Ribosomal protein L7Ae from Bacillota and a 71-residue minibinder, one substitution at a time

The target is ribosomal protein L7Ae from Bacillota; the chain shown may be one domain of it.

Target sequence: MPNKKYLSMLGMARRAGKLSMGHDMALKAVMEHKTELVIFASDVSQRLVGEFDVAIEKSKHDVTVSIIPETINDIHRALGYKAGVITVDDINFSRRIKELINQEENEYGNKD

Starting binder sequence: ERIYRFEAEKALSALDTLAEDEENEPDPEAMSTLLGKYDEAIESGVEELIVEVPESLLEKVGKERFKELAQ

Predicted complex (target, then binder):
Amino acid sequence: MPNKKYLSMLGMARRAGKLSMGHDMALKAVMEHKTELVIFASDVSQRLVGEFDVAIEKSKHDVTVSIIPETINDIHRALGYKAGVITVDDINFSRRIKELINQEENEYGNKD
Amino acid sequence: ERIYRFEAEKALSALDTLAEDEENEPDPEAMSTLLGKYDEAIESGVEELIVEVPESLLEKVGKERFKELAQ
């Protein structure tokens, strides 16, 4: 199956060194104000998501949280490494990836 | 660098497509810069871009392929 567009753009951001992957590095990126986008795999715990919600509030910066339908294994297959949480640490990649995720949700959400 | 005239949304979509091609991947800093420029132009209501495209991107991707994707 072809990857969704946001997965391809995430792959490019990873190869550019613009992702923070896994709990400790992603949390550091949030607290150091390096990112405007946190992405969770679909199979992470709600406790992990809640931890980042608190951290984002404490950082006092506007950070978007997206939970994508891909599991950790799907992310590994698409990006070449395993992570349940990823931050995008470049504003231009962040903006485009946010929009691409939104486009995928709207295509499915328009069914009535 | 060469100067090209594109529709802004088609130019942005062309960059999305280039990100899919790992073999002919453009320079990541050039990609980030162009993403920002095109996104900013769209936010400002500019329908048509006149932009310089880095020669390093054109060498990797091919001038004709980029023009086709951005049309």

Every structure and every binding effect described here is computed, not measured in a laboratory.

The first design carries G36L. G36 sits on the binder's second helix, where it comes only marginally close to the target's N92. Having no side chain, it takes up almost no room there. So, the G36L variant versus the parent: the variant is predicted to bind far weaker. No reliable pose comes with it, so its new contacts can't be read. A likely reason is size, since leucine puts bulk where the parent has none. The starting design remains the parent.

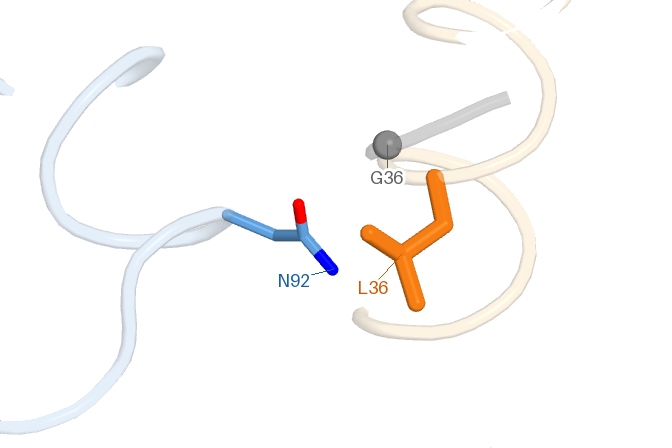
The G36L substitution laid onto the parent's pose, with the old side chain in gray, the new one in orange and the target's N92 in blue. In every panel, a dashed line is a polar contact in that particular model; the text goes by what most predictions agree on, which may be fewer bonds.

Next comes E25D, in the loop between the binder's two helices. In the parent, E25 lies against the target's M12 and forms a salt bridge with the target's R15. Aspartate keeps the negative charge on a side chain one carbon shorter. For E25D, binding to the target is predicted to be lower. The modelled pose is too uncertain to show what D25 touches, but the shorter reach may make R15 harder to engage. The parent is unchanged.

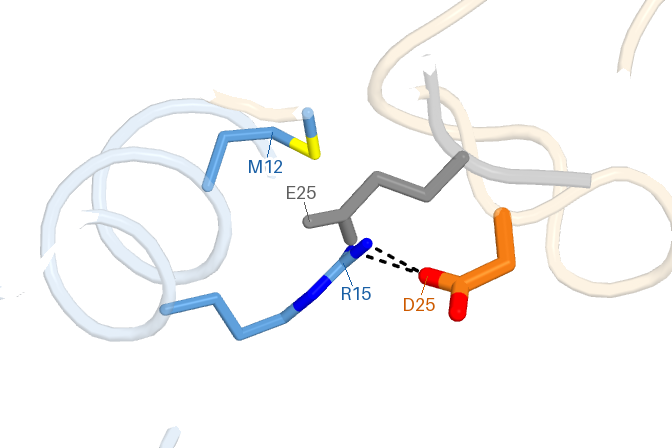
The E25D substitution, drawn with the target's M12 and R15.

E22F changes another loop residue. E22 also meets the target's R15, through both packing and a salt bridge, and phenylalanine would replace its charge with an aromatic ring. The annotation for E22F reads: probably a much worse binder, by prediction. There is no dependable pose to inspect. The simplest inference is that a neutral ring cannot replace the charge pairing with R15. The starting design stays in place.

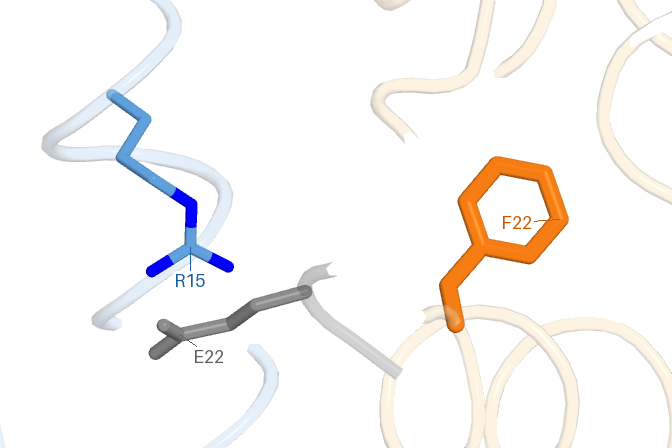
The E22F substitution laid onto the parent's pose, with the target's R15.

D16T moves to the first helix. D16 rests against the target's M9 and L100 and makes a salt bridge with the target's R96. Threonine is similar in size and still polar, but uncharged. So, D16T versus the parent: the variant is expected to bind far weaker. Its contacts can't be assigned with confidence. Losing the negative charge opposite R96 is the likely cause. D16 is kept.

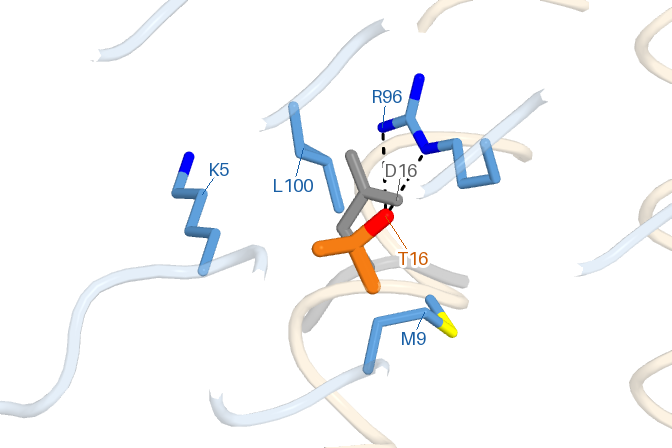
The D16T substitution, with the target's K5, M9, R96 and L100.

D16I tests the same position with a larger, greasy side chain, which could in principle suit M9 and L100 while giving up the charge. For D16I, binding to the target is predicted to be lower. Here the pose can be read: I16 lies against the target's K5 instead. Elsewhere, the binder's E20 gains a hydrogen bond to S8, Y38 packs against R96, and D39 forms a salt bridge with R96. In exchange, A19 loses M9, E22 loses its packing on R15, and E25 loses M12. As with threonine, the missing charge at position 16 probably matters, and D39's new salt bridge doesn't appear to make up for it. The parent stands.

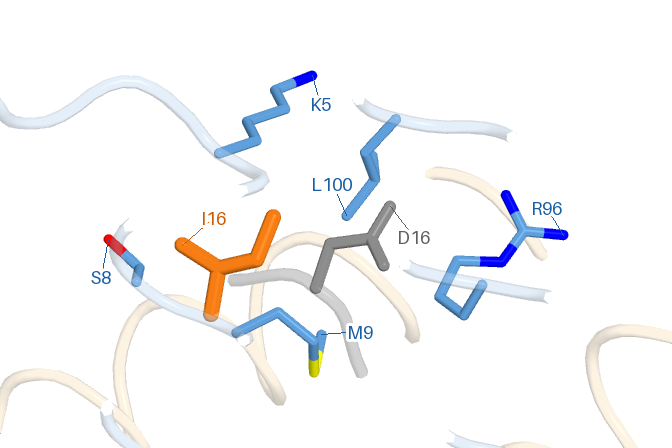
The D16I substitution, with the target's K5, S8, M9, R96 and L100.

A19R places a long, positively charged side chain on the first helix. The small A19 nestles against the target's M9 and M12. The annotation for A19R: probably a much worse binder, as modelled. The new side chain has no trustworthy placement. Arginine is far larger than alanine, so crowding in this close-packed spot is a reasonable guess. Alanine remains.

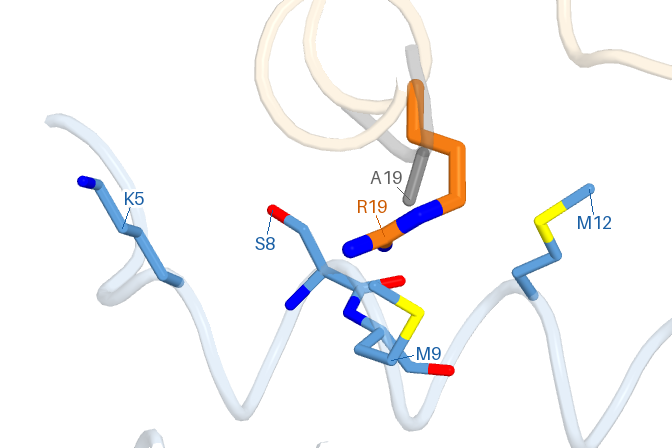
The A19R substitution laid onto the parent's pose, with the target's K5, S8, M9 and M12.

S32D alters a polar residue on the second helix. S32 hydrogen-bonds to the target's D90 and N92, its backbone makes a further hydrogen bond to N92, and it packs against F93. Aspartate is a little larger and brings a negative charge. So, S32D versus the parent: the variant is predicted to bind far weaker. No firm pose supports a reading of the new contacts. The likely problem is repulsion, because the target's D90 is negatively charged too. Serine is retained.

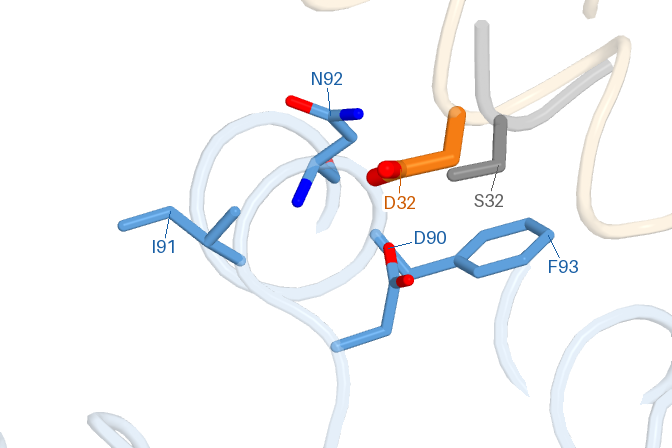
The S32D substitution laid onto the parent's pose, with the target's D90, I91, N92 and F93.

M31K concerns the neighboring residue. M31 packs against the target's M12 and F93, a greasy pair. Lysine is also long and flexible, but ends in a positive charge. For M31K, binding to the target is predicted to be much lower. The model doesn't settle on a pose that would show where K31 goes. Burying a charge beside M12 and F93 is probably costly. The parent keeps its methionine.

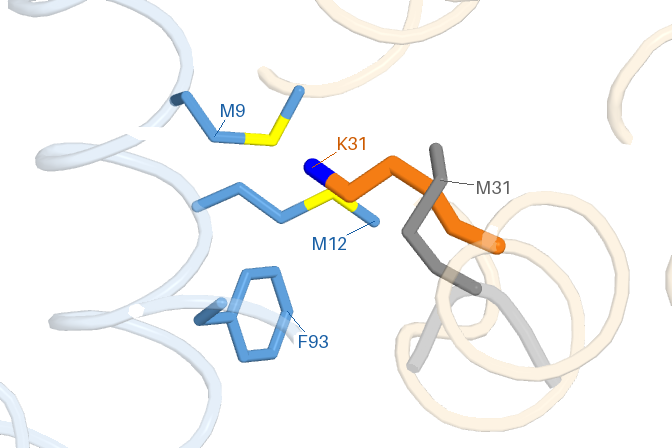
The M31K substitution laid onto the parent's pose, with the target's M9, M12 and F93.

A19Y returns to the alanine that sits against M9 and M12, this time with a large aromatic side chain and no full charge. The annotation for A19Y: probably a worse binder, by computation. Once more the contacts of the new residue are unresolved. Arginine and tyrosine differ in charge but share bulk, so size is the likelier common problem. A19 is carried forward.

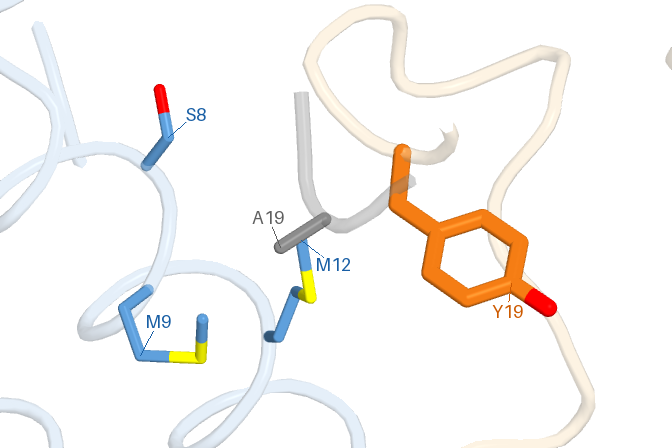
The A19Y substitution, with the target's S8, M9 and M12.

L15F exchanges one hydrophobic residue for another on the first helix. L15 is at the edge of the interface, with only a marginal approach to the target's M9. So, L15F versus the parent: the variant is predicted to bind more weakly. The pose is too unsure to say what F15 touches. The ring's different size and shape may fit poorly, though the contacts can't confirm it. The parent is still the starting design.

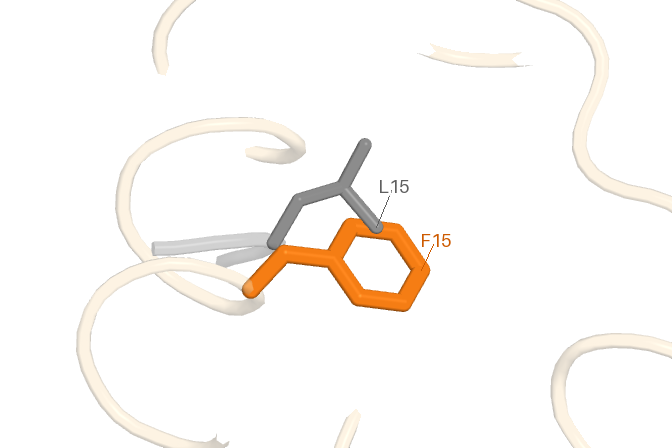
The L15F substitution, with no target residue close enough to be drawn.

E20A trims a charged side chain on the first helix to a methyl group. E20 packs against the target's S8 and, unlike D16, has no salt bridge in the parent. For E20A, binding to the target is predicted to be much higher. A20 itself now only grazes S8, but its neighbors shift: A19 packs against S8, and P28 reaches M12 and R15. The binder's E22 loses both its packing and its salt bridge with R15, and E25 loses M12. Perhaps the smaller side chain lets the surrounding surfaces settle closer together. E20A is carried forward, and this design becomes the parent.

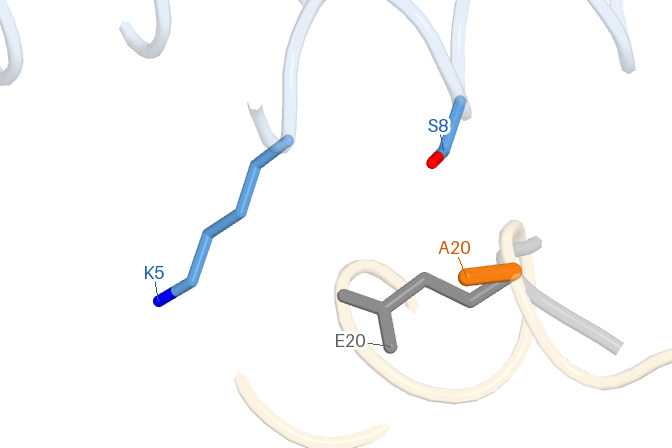
The E20A substitution, with the target's K5 and S8.

M31V is tried on this new parent, where M31 still packs against M12 and F93. Valine stays hydrophobic but is shorter and branched. The annotation for M31V: probably a much worse binder, as predicted. V31 still packs against M12 and F93, and the binder's E25 even gains packing and a salt bridge with R15. The listed contacts therefore don't explain the drop; valine's smaller size may fill the space less well. The E20A design remains the parent.

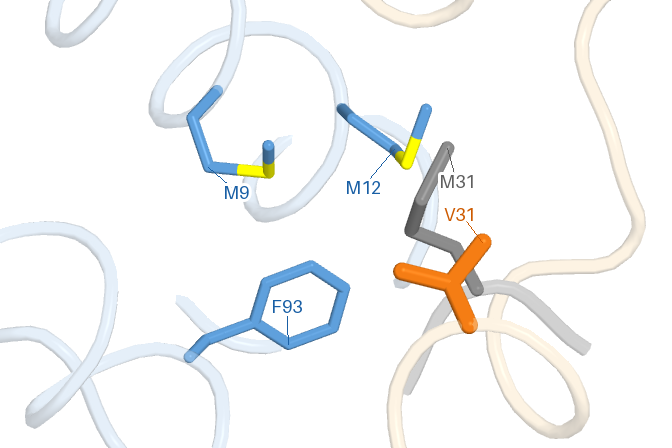
The M31V substitution, with the target's M9, M12 and F93.

V46D changes a loop residue beyond the second helix. V46 has no lasting contact with the target, and the substitution swaps a greasy side chain for a negatively charged one. So, V46D versus the parent: the variant is predicted to bind tighter. D46 makes no lasting contact either, so the interface doesn't explain the gain. A general attraction to the positively charged arginines on the target is possible, but unproven. V46D joins E20A in the new parent.

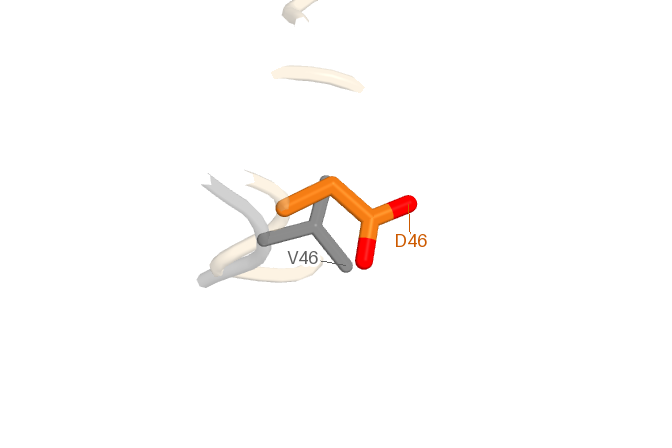
The V46D substitution, with no target residue close enough to be drawn.

L15F is now repeated on the parent carrying E20A and V46D. L15 still makes only a marginal approach to M9. For L15F, binding to the target is predicted to be much lower. This time the pose is readable, and F15 does pack against M9. An added contact is thus no guarantee of better binding; the bulkier ring may disturb the fit around it. Leucine stays.

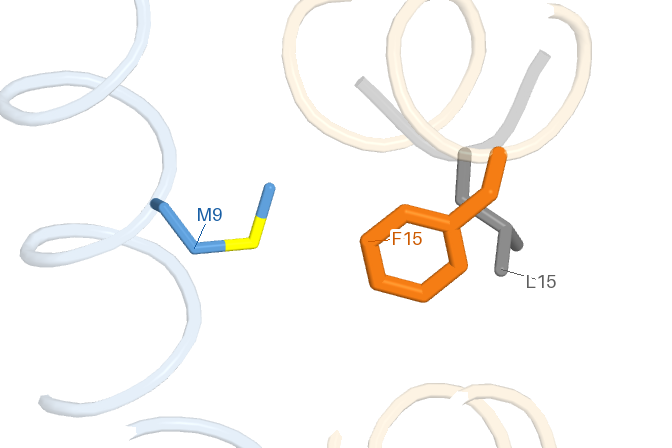
The L15F substitution in the later parent, with the target's M9.

L12K replaces a hydrophobic residue on the first helix that packs against the target's R96. Lysine is long enough to keep touching R96, but is positively charged. The annotation for L12K: probably a much worse binder, by prediction. K12 still packs against R96 and gains a salt bridge with the target's E99, yet its charge sits close to the like charge of R96. The binder's D39 also ends up near E99, another pair of like charges. Repulsion plausibly outweighs the new salt bridge. L12 is kept.

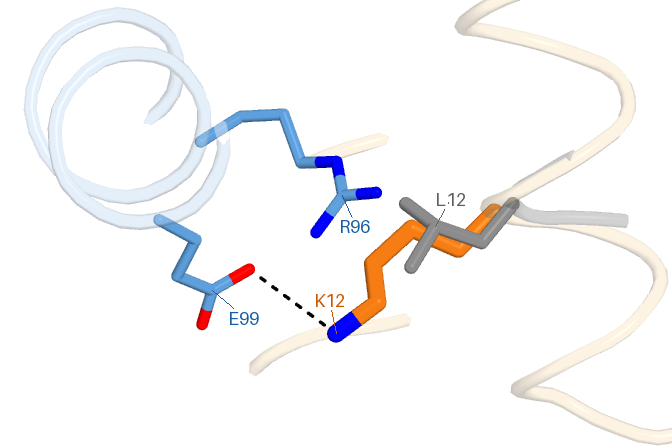
The L12K substitution, with the target's R96 and E99.

D16N revisits the aspartate, whose recorded contact in this parent is the salt bridge with R96. Asparagine has nearly the same shape without the charge. So, D16N versus the parent: the variant is expected to bind far weaker. N16 only skims K5, M9 and L100, and the salt bridge is gone. Because size barely changes, this is the clearest hint that the charge itself matters. The parent is unchanged.

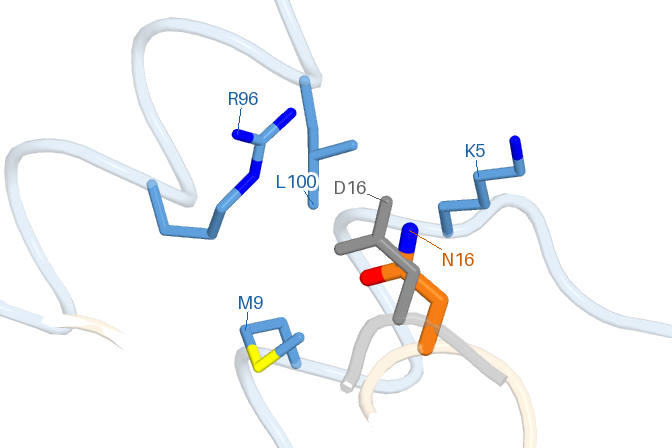
The D16N substitution, with the target's K5, M9, R96 and L100.

The overall best design is therefore the starting binder with E20A and V46D, predicted to bind far better than the start.

Final binder sequence: ERIYRFEAEKALSALDTLAADEENEPDPEAMSTLLGKYDEAIESGDEELIVEVPESLLEKVGKERFKELAQ

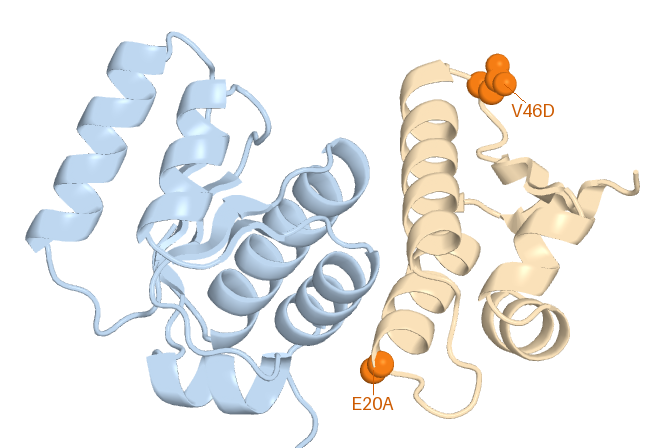
The whole final complex, with the target in pale blue, the binder in pale orange, and the side chains that differ from the start shown as orange spheres.

What does this target want from a binder? On the first helix, the predictions favor a negative charge at position 16 to pair with R96: threonine, isoleucine and asparagine all fare worse there. They favor a hydrophobic residue at position 12, where lysine brings like charge to R96, and a small one at position 19, beside S8 and M9. Position 20 does better with alanine than glutamate, and position 15 prefers leucine to phenylalanine.

On the second helix, methionine at position 31 suits M12 and F93 better than lysine or the shorter valine. Serine at position 32 serves D90 and N92 without adding a negative charge, and glycine at position 36 avoids bulk. L35, against N92, F93 and R96, and the acidic D39 and E43, both paired with R95, also belong to the final interface, though no substitution tests them.

The loop calls for more caution. E22F and E25D both look unfavorable in the starting design, yet E22 loses its R15 contacts in the better E20A design, so that salt bridge doesn't seem essential. The benefit of V46D remains unexplained by contacts. Overall, the predictions favor keeping acidic partners for the arginines, hydrophobic partners for M12 and F93, and small residues where the helices lie close, while avoiding positive charge near R96, negative charge near D90, and extra bulk at positions 15, 19 and 36.